Tuning an antibody against a thrips reductase

The target is 4-hydroxy-tetrahydrodipicolinate reductase from the thrips Frankliniella fusca, or possibly one domain of it. The site spans helix, strand and loop, and mixes glutamates and lysines with a few hydrophobic side chains. The binder is an antibody Fv, with residues numbered sequentially along each chain. Every structure and binding effect here is computed rather than measured.

Target: MVQQQERCRRAGCRLALMAVFEEFNKKGEIIPYIKAKEISVGDVFVPIVIGKCMTKFGERLYADVNIEEVKKRLVLPKRYSDFPEGNVLMLNREIERNCPPKIKAVARCGEGFRWEMKQHGEEFDAAAAKDI

Starting antibody: VH: DVQLQESGPSLVKPSQTLSLTCSVTGDTRSSRYWSWIRKFPGNRLEYMGYVLRNGSTDYNPSLKSRISITRDTSKNQYYLDLNSVTTEDTATYYCANGATSYWGQGTLVTVSA VL: DIVLTQSPATLSVTPGNSVSLSCRASQSISTNLHWYQQKSHESPRLLIKAASTRASGIPSRFSGSGSGTDFTLSINSVETEDFGMYFCQQALSDIRTFGGGTKLEIK

The predicted pose of the binder on its target:
């Protein structure tokens, strides 16, 4: 036991193994969804991870966000489902570097929304006040 | 930081409507939800429901036929209406932000004849 | 409905000793559990969020652990200011629910 722990303390080995354990443990996580009624035009969210999930309506792009101290899953409309996996990986790398993008619900579109994304540090244009 | 303050009557007669106001000051845009919670005699807490700034609500199913939570965003005020009260509704009523990390000081409402 | 069962109902402790408070959920809630403290004549105060993360300003003697259905709040070296009620809250549902509470009192 002590010998294995010392070998795992080598530079790089410990960091890689911690990431593997963290990924395994995330598979038991239960993340509630954000309901459409909880979203207003102009709302901005800051993803903590971006990915794809299978729903009864097919594969969907999602962003997990923190809302009021609870991690919730924002499932994006079908039109975003072909977002390339390489782009998902790039965005997740930026999140890991503490440079998360922002996404904004910019208009209602059927039962859902049209979304825009901006890079970390970039501000959205002022929208009309919608919470008055 | 945000501050919350409940106000309203301390005594309500059975069958009447209990109406309370939550006034919010400070960083009022830091929270997406505003909640009402009550504490019964005997220290049982019940989450009653919430309202978003856009007016959307969700309510505890046990109260859904009697409860209304509304808002006036221009005043940063959030309102609880509980209809047809009985003595079982005697409790301390709190408002809180959505994370339930900031709570008002609470107001005791007694329902008696 | 997600039911939270807290035990014991009352826990008597001499200041300086350590204690553990239990919260058990009727179904898995992952880590969607918060812990609150309520002292006499005060509003509830958030102690631990997401099962294990201390809220801002909470002393390090408070810690939370657990996931799924079994959760523990630990208080290392209880101080006289720690006496009062402790509640767990599940935040998996939109309508949150609370445990019945544990009263921490001086022995």
């Amino acid at each position: 036991m002590v010998q294995q722990q010392e070998r795992c303390r080598r530079a790089g080995c410990r960091l890689a193994l911690m990431a593997v354990f963290e990924e395994f443990n995330k598979k038991g996580e239960i993340i509630p969804y954000i309901k459409a009624k909880e979203i207003s035009v102009g709302d901005v969210f800051v993803p903590i991870v971006i990915g794809k999930c299978m729903t009864k309506f097919g594969e969907r792009l999602y962003a997990d966000v923190n809302i009021e101290e609870v991690k919730k899953r924002l499932v994006l409309p079908k039109r975003y489902s072909d977002f390339p996996e390489g782009n998902v990986l790039m965005l997740n790398r930026e999140i890991e570097r503490n440079c998360p993008p922002k996404i904004k619900a910019v208009a209602r579109c059927g039962e859902g929304f049209r979304w825009e994304m901006k890079q970390h540090g970039e501000e959205f244009d002022a929208a009309a006040a919608k919470d008055i | 930081d945000v501050q919350l303050q409940e106000s309203g009557p301390s005594l309500v007669k059975p069958s009447q409507t209990l109406s309370l106001t939550c006034s919010v000051t400070g960083d009022t845009r830091s929270s997406r939800y505003w909640s009402w919670i009550r504490k019964f005699p005997g220290n049982r807490l019940e989450y009653m429901g919430y309202v978003l700034r856009n007016g959307s609500t969700d309510y505890n199913p046990s109260l859904k036929s009697r409860i209304s939570i509304t808002r006036d965003t221009s005043k940063n005020q959030y309102y609880l209406d509980l209809n047809s009260v009985t003595t079982e509704d005697t409790a301390t009523y709190y408002c809180a932000n959505g994370a339930t990390s900031y709570w008002g000081q609470g107001t005791l409402v007694t329902v008696s004849a | 409905d997600i039911v939270l069962t807290q035990s014991p109902a009352t826990l008597s402790v001499t200041p300086g000793n350590s204690v553990s408070l239990s919260c058990r959920a009727s179904q898995s809630i992952s880590t969607n559990l918060h812990w609150y403290q309520q002292k006499s004549h005060e509003s509830p105060r958030l102690l631990i969020k997401a099962a294990s993360t201390r809220a801002s300003g909470i002393p390090s003697r408070f810690s939370g652990s657990g996931s799924g259905t079994d959760f523990t709040l630990s208080i290392n070296s209880v101080e006289t200011e720690d006496f009062g009620m402790y509640f767990c809250q599940q935040a998996l549902s939109d309508i949150r629910t609370f445990g019945g509470g544990t009263k921490l009192e001086i022995k």

In the starting model, the heavy chain meets the target around Glu38 and Glu68, while the light chain reaches target Ile30, Pro32, Lys35 and Glu69. Each mutant is built on the best design so far, called the reference, and compared with it.

Heavy Leu52, in CDR-H2, rests against target Glu38. Is heavy L52A positive, negative or neutral for affinity? Positive, the prediction says, and this mutant becomes the reference. Alanine still touches Glu38, and heavy Tyr50 now lies against that glutamate and hydrogen bonds to it. Heavy Tyr33 gains contact with target Ile67 but loses its bond to target Lys72, and heavy Ala99 leaves target Glu69. Light Asp94 also escapes the nearby negative charge of Glu38. Leucine's shape may have kept its neighbors from settling around this glutamate.

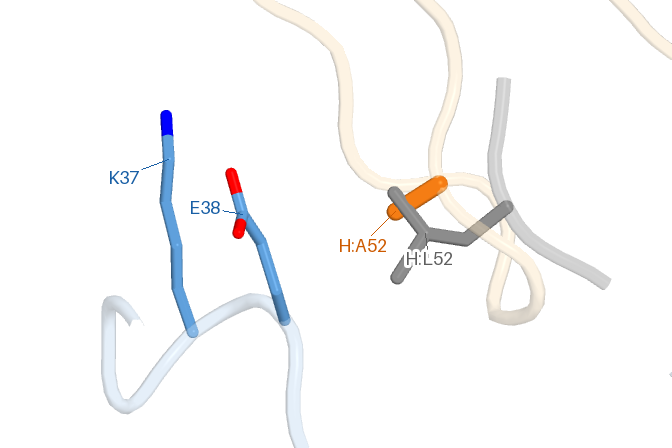
Heavy L52A, with the old side chain in gray, the new one in orange, and target Lys37 and Glu38 in blue. Dashes in these pictures mark polar contacts in a single prediction; the text follows the consensus of the predictions, so the two can differ.

Heavy Y50G strips away the CDR-H2 tyrosine that now contacts target Glu38. Does this mutant hold the target more tightly? Seemingly not; its predicted grip is far weaker, and the reference stands. The complex cannot be modelled with confidence, so there are no new contacts to read. Losing the ring and its hydroxyl probably costs Glu38 a partner, and glycine may also leave the surrounding antibody surface poorly supported.

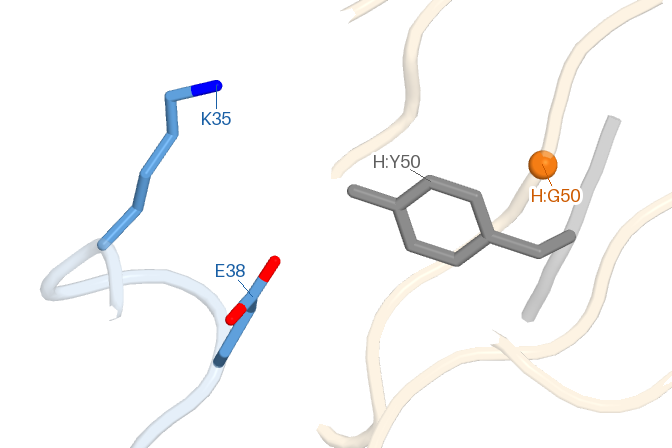
Heavy Y50G, shown with target Lys35 and Glu38.

In CDR-H3, heavy Ala99 touches target Glu68 and hydrogen bonds to it through the backbone. Does heavy A99G improve recognition of the target? Yes, predicted recognition improves, and the replacement is carried forward. Glycine keeps the backbone bond. Heavy Tyr33 now leans on Glu68, heavy Ser101 meets target Glu69, and light His34 bonds to the Glu69 backbone. Removing the methyl group plausibly gives this acidic target loop room to sit closer.

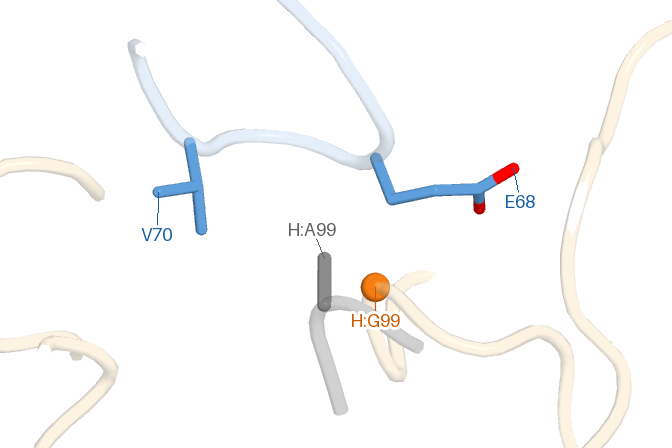
Heavy A99G beside target Glu68 and Val70.

Heavy Arg32, in CDR-H1, lies against target Phe45 and Ile67, bonds to the backbone of target Val44, and reaches target Glu68 with a backbone bond of its own. Does heavy R32W improve binding, or is it a liability? Neither; it is predicted to be about neutral and is not kept. Tryptophan preserves the contacts with Phe45, Ile67 and Glu68, and exchanges the Val44 bond for contact with target Asp43. CDR-H2 gains contacts at target Lys37 and Glu38, but those that arrived with A99G disappear, so gains and losses may cancel.

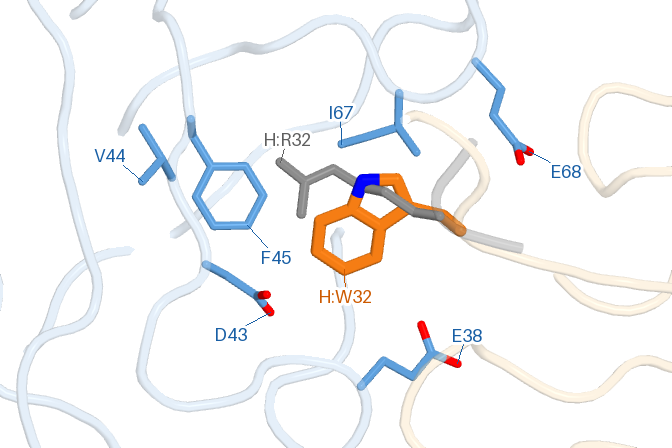
Heavy R32W among target Glu38, Asp43, Val44, Phe45, Ile67 and Glu68.

Heavy Ala52 still sits against target Glu38. Would ordering heavy A52I give a better binder than the reference? No, an equivalent one is expected, so alanine stays. Isoleucine also touches Glu38, heavy Asn54 stops leaning on that glutamate, and heavy Ser56 bonds to the backbone of target Lys37. Isoleucine is as large as leucine, which suggests that the earlier gain had more to do with shape than size.

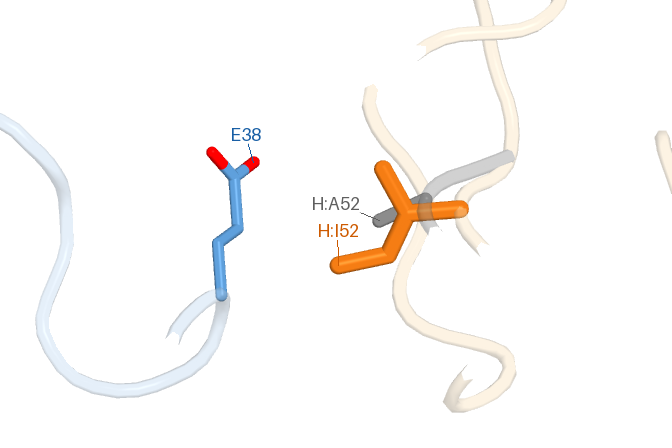
Heavy A52I next to target Glu38.

Light Leu92, in CDR-L3, covers the hydrophobic pair Ile30 and Pro32 on the target. How does light L92F rate for affinity: positive, negative or neutral? Negative, by the prediction, and leucine remains. Phenylalanine reaches both residues, and light Arg96 gains a bond to the backbone of target Glu68. However, light Ser30 loses its hold on target Glu29 and Ile30. The larger ring may push this stretch of the target away from CDR-L1.

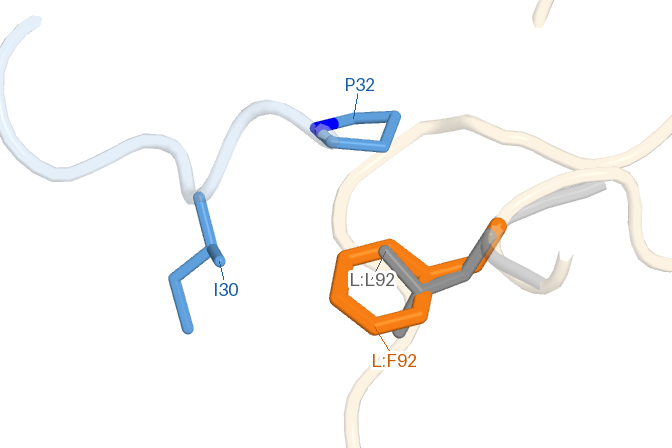
Light L92F with target Ile30 and Pro32.

Light L92I puts a differently branched side chain in place of the same leucine, over target Ile30 and Pro32. Does it hold on more tightly? Seemingly not; the modelled grip stays similar, and the reference is unchanged. Isoleucine keeps Ile30 but lets go of Pro32. Farther away, heavy Thr28 meets target Ile132 and heavy Thr57 loses its backbone bond to target Lys37. An aliphatic side chain of this size appears to be enough here.

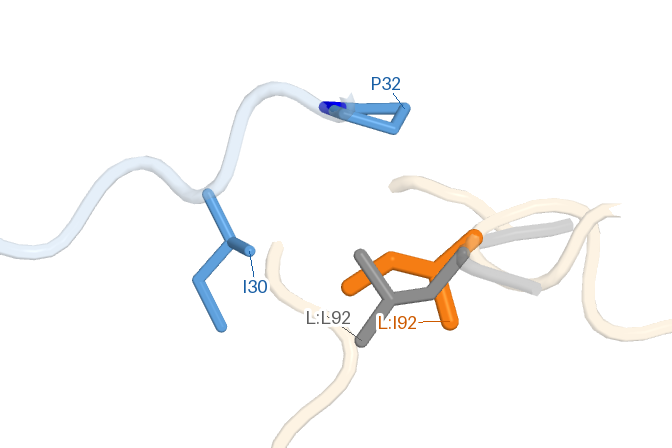
Light L92I with target Ile30 and Pro32.

Heavy Ser31, in CDR-H1, only grazes target Glu68. Does heavy S31H sharpen recognition? No; computed recognition is essentially unaffected, and serine stays. Histidine makes fuller contact with Glu68, but nothing else shifts. The glutamate already has several partners, so another may add little.

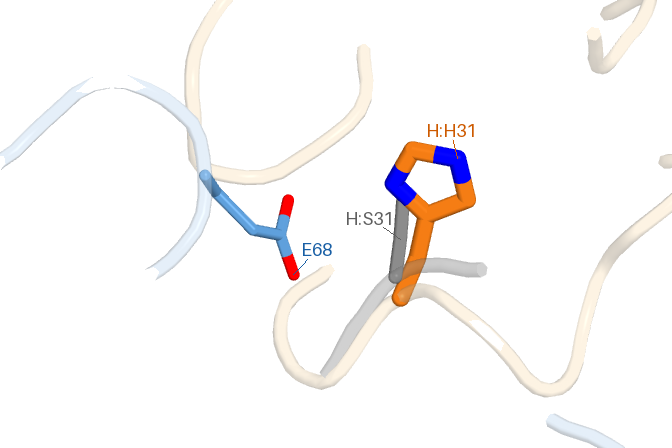
Heavy S31H near target Glu68.

Heavy Arg29, in the same loop, touches Asp131 near the end of the target chain. Is heavy R29V a help to binding or a liability? It is predicted to help, and it joins the reference. Valine has no consistent contact with the target. Light Arg96 gains a bond to the backbone of target Glu68, while heavy Arg32 loses its contacts with target Phe45, Ile67 and Glu68. These changes do not readily explain the gain, which may come indirectly from the way CDR-H1 sits.

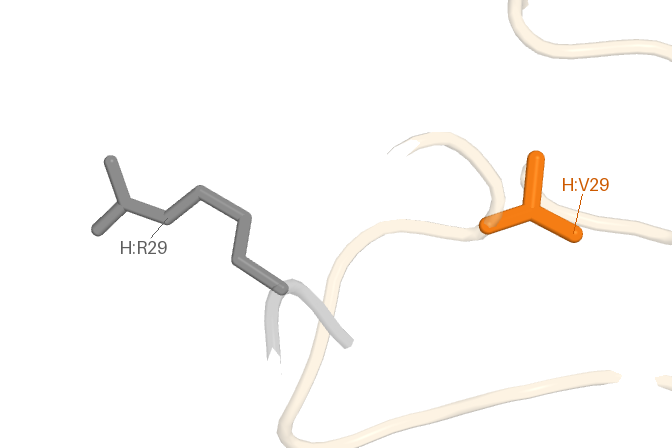
Heavy R29V, with the old binder laid onto the new pose and no target residue close enough to draw.

Heavy Ser56, in CDR-H2, lies against target Glu38. Would heavy S56K be a better binder to order? No, it is modelled as equivalent and is set aside. Lysine merely brushes target Lys37 and Glu38, forming no salt bridge. Heavy Tyr50 gains a bond to target Lys35, while heavy Thr57 loses its bond to Lys37. With both charges nearby on the target, an added positive charge may have little net pull.

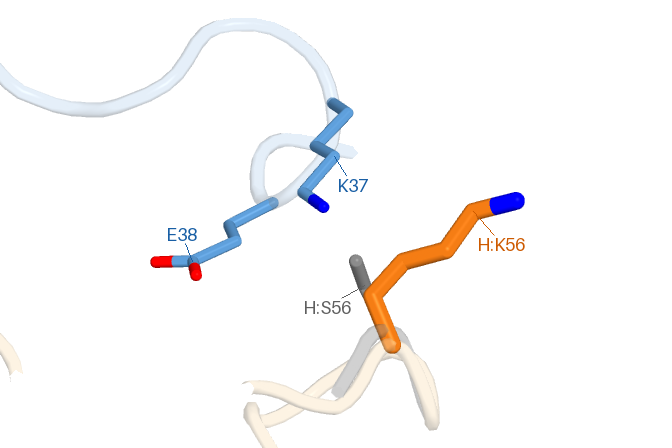
Heavy S56K alongside target Lys37 and Glu38.

Light Ser30, in CDR-L1, touches target Glu29 and Ile30 and bonds to the Ile30 backbone. Is light S30G positive, negative or neutral for affinity? Most likely neutral, according to the prediction, so the reference keeps serine. Glycine only skims target Gly28 and Ile30, and light Asp94 comes near the like charge of target Glu38. The serine's own contacts seem to be dispensable.

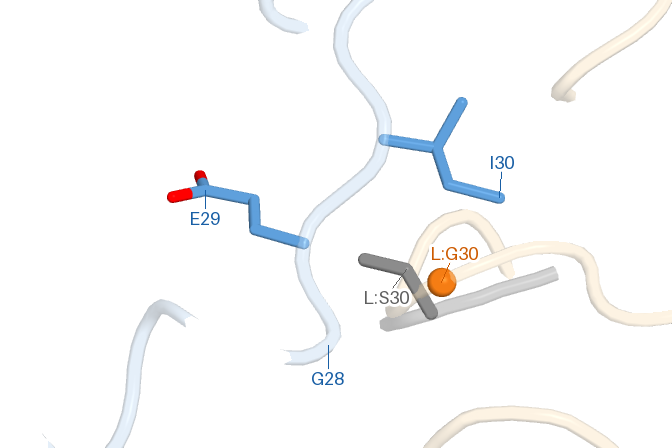
Light S30G with target Gly28, Glu29 and Ile30.

Heavy Ser30, in CDR-H1, makes no lasting contact with the target. Does heavy S30T tighten the antibody's hold? Apparently not; the predicted grip is much the same, and the replacement is dropped. Threonine does not engage the target either, so its extra methyl group probably has nothing to act on.

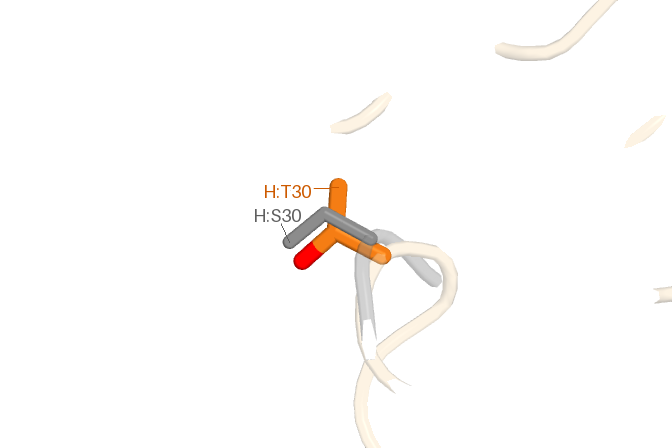
Heavy S30T, with no target residue near enough to show.

Heavy Gly98, in CDR-H3, bonds to target Glu68 through its backbone. Does heavy G98K bring better recognition? No; modelled recognition hardly changes, and glycine stays. Lysine keeps the bond and lies along Glu68, but its charge ends up near target Lys72. Heavy Tyr50 gains a bond to target Lys35, heavy Ser56 leaves target Glu38, and light Asp94 approaches that glutamate. The like-charge pairs may offset the added contacts.

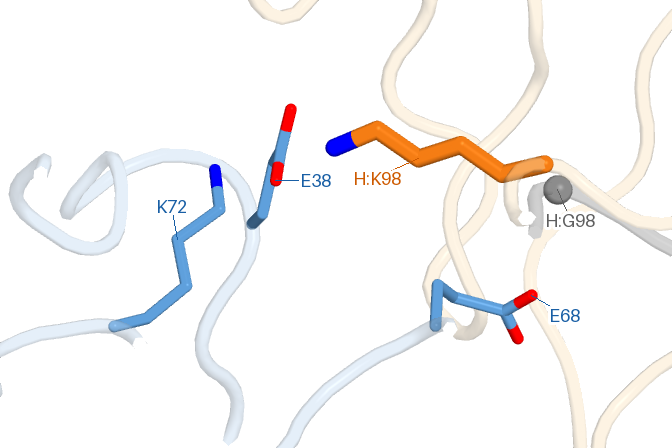
Heavy G98K among target Glu38, Glu68 and Lys72.

Light S30M lengthens the serine that contacts target Glu29 and Ile30 into a methionine. Does it improve binding, or is it a liability? It is a predicted liability and is not kept. Methionine touches both residues but lacks the bond to the Ile30 backbone. Light Asn32 loses its bond to that backbone too, and light Leu92 comes off Ile30. Since glycine is tolerated here, the likely trouble is bulk that disturbs the neighbors.

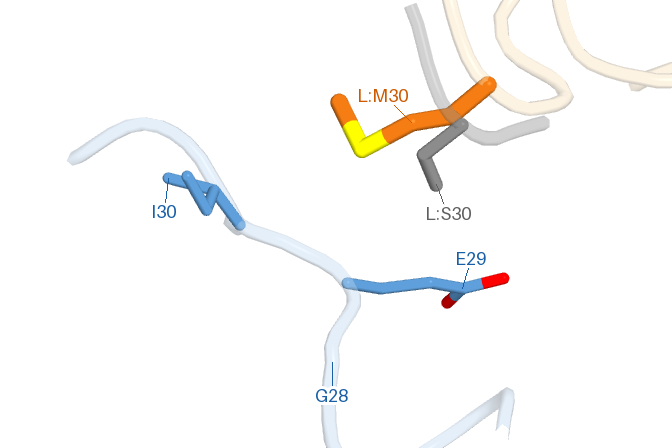
Light S30M with target Gly28, Glu29 and Ile30.

The best design is heavy R29V + L52A + A99G, with the light chain unchanged. It is predicted to be far better than the starting antibody, and its interface is modelled with confidence.

Final antibody: VH: DVQLQESGPSLVKPSQTLSLTCSVTGDTVSSRYWSWIRKFPGNRLEYMGYVARNGSTDYNPSLKSRISITRDTSKNQYYLDLNSVTTEDTATYYCANGGTSYWGQGTLVTVSA VL: DIVLTQSPATLSVTPGNSVSLSCRASQSISTNLHWYQQKSHESPRLLIKAASTRASGIPSRFSGSGSGTDFTLSINSVETEDFGMYFCQQALSDIRTFGGGTKLEIK

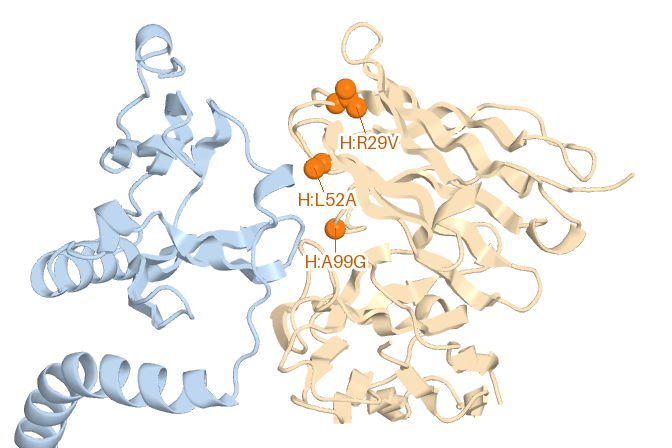
The final complex, with the target in pale blue, the antibody in pale orange, and side chains that differ from the start as orange spheres.

So what does this target want from a binder? The predictions favor hydrogen bond donors around its glutamates. Target Glu38 is held by heavy Tyr33 and Tyr50, with alanine or isoleucine suiting heavy position 52. Target Glu68 takes bonds from heavy Asn97, the backbones of heavy Gly98 and Gly99, and light Arg96, and glycine is preferred to alanine at heavy 99. Target Glu69 pairs with heavy Ser101 and light His34 and Lys49, while target Lys35 forms salt bridges with heavy Asp58 and light Asp94.

Around target Ile30, the predictions favor a small residue at light 30 and leucine or isoleucine at light 92. Just off the interface, they prefer valine to arginine at heavy 29. They argue against cutting heavy Tyr50 down to glycine, and against crowding Ile30 with methionine at light 30 or phenylalanine at light 92. Lysine at heavy 56 or 98 brings no predicted gain, despite the glutamates close by.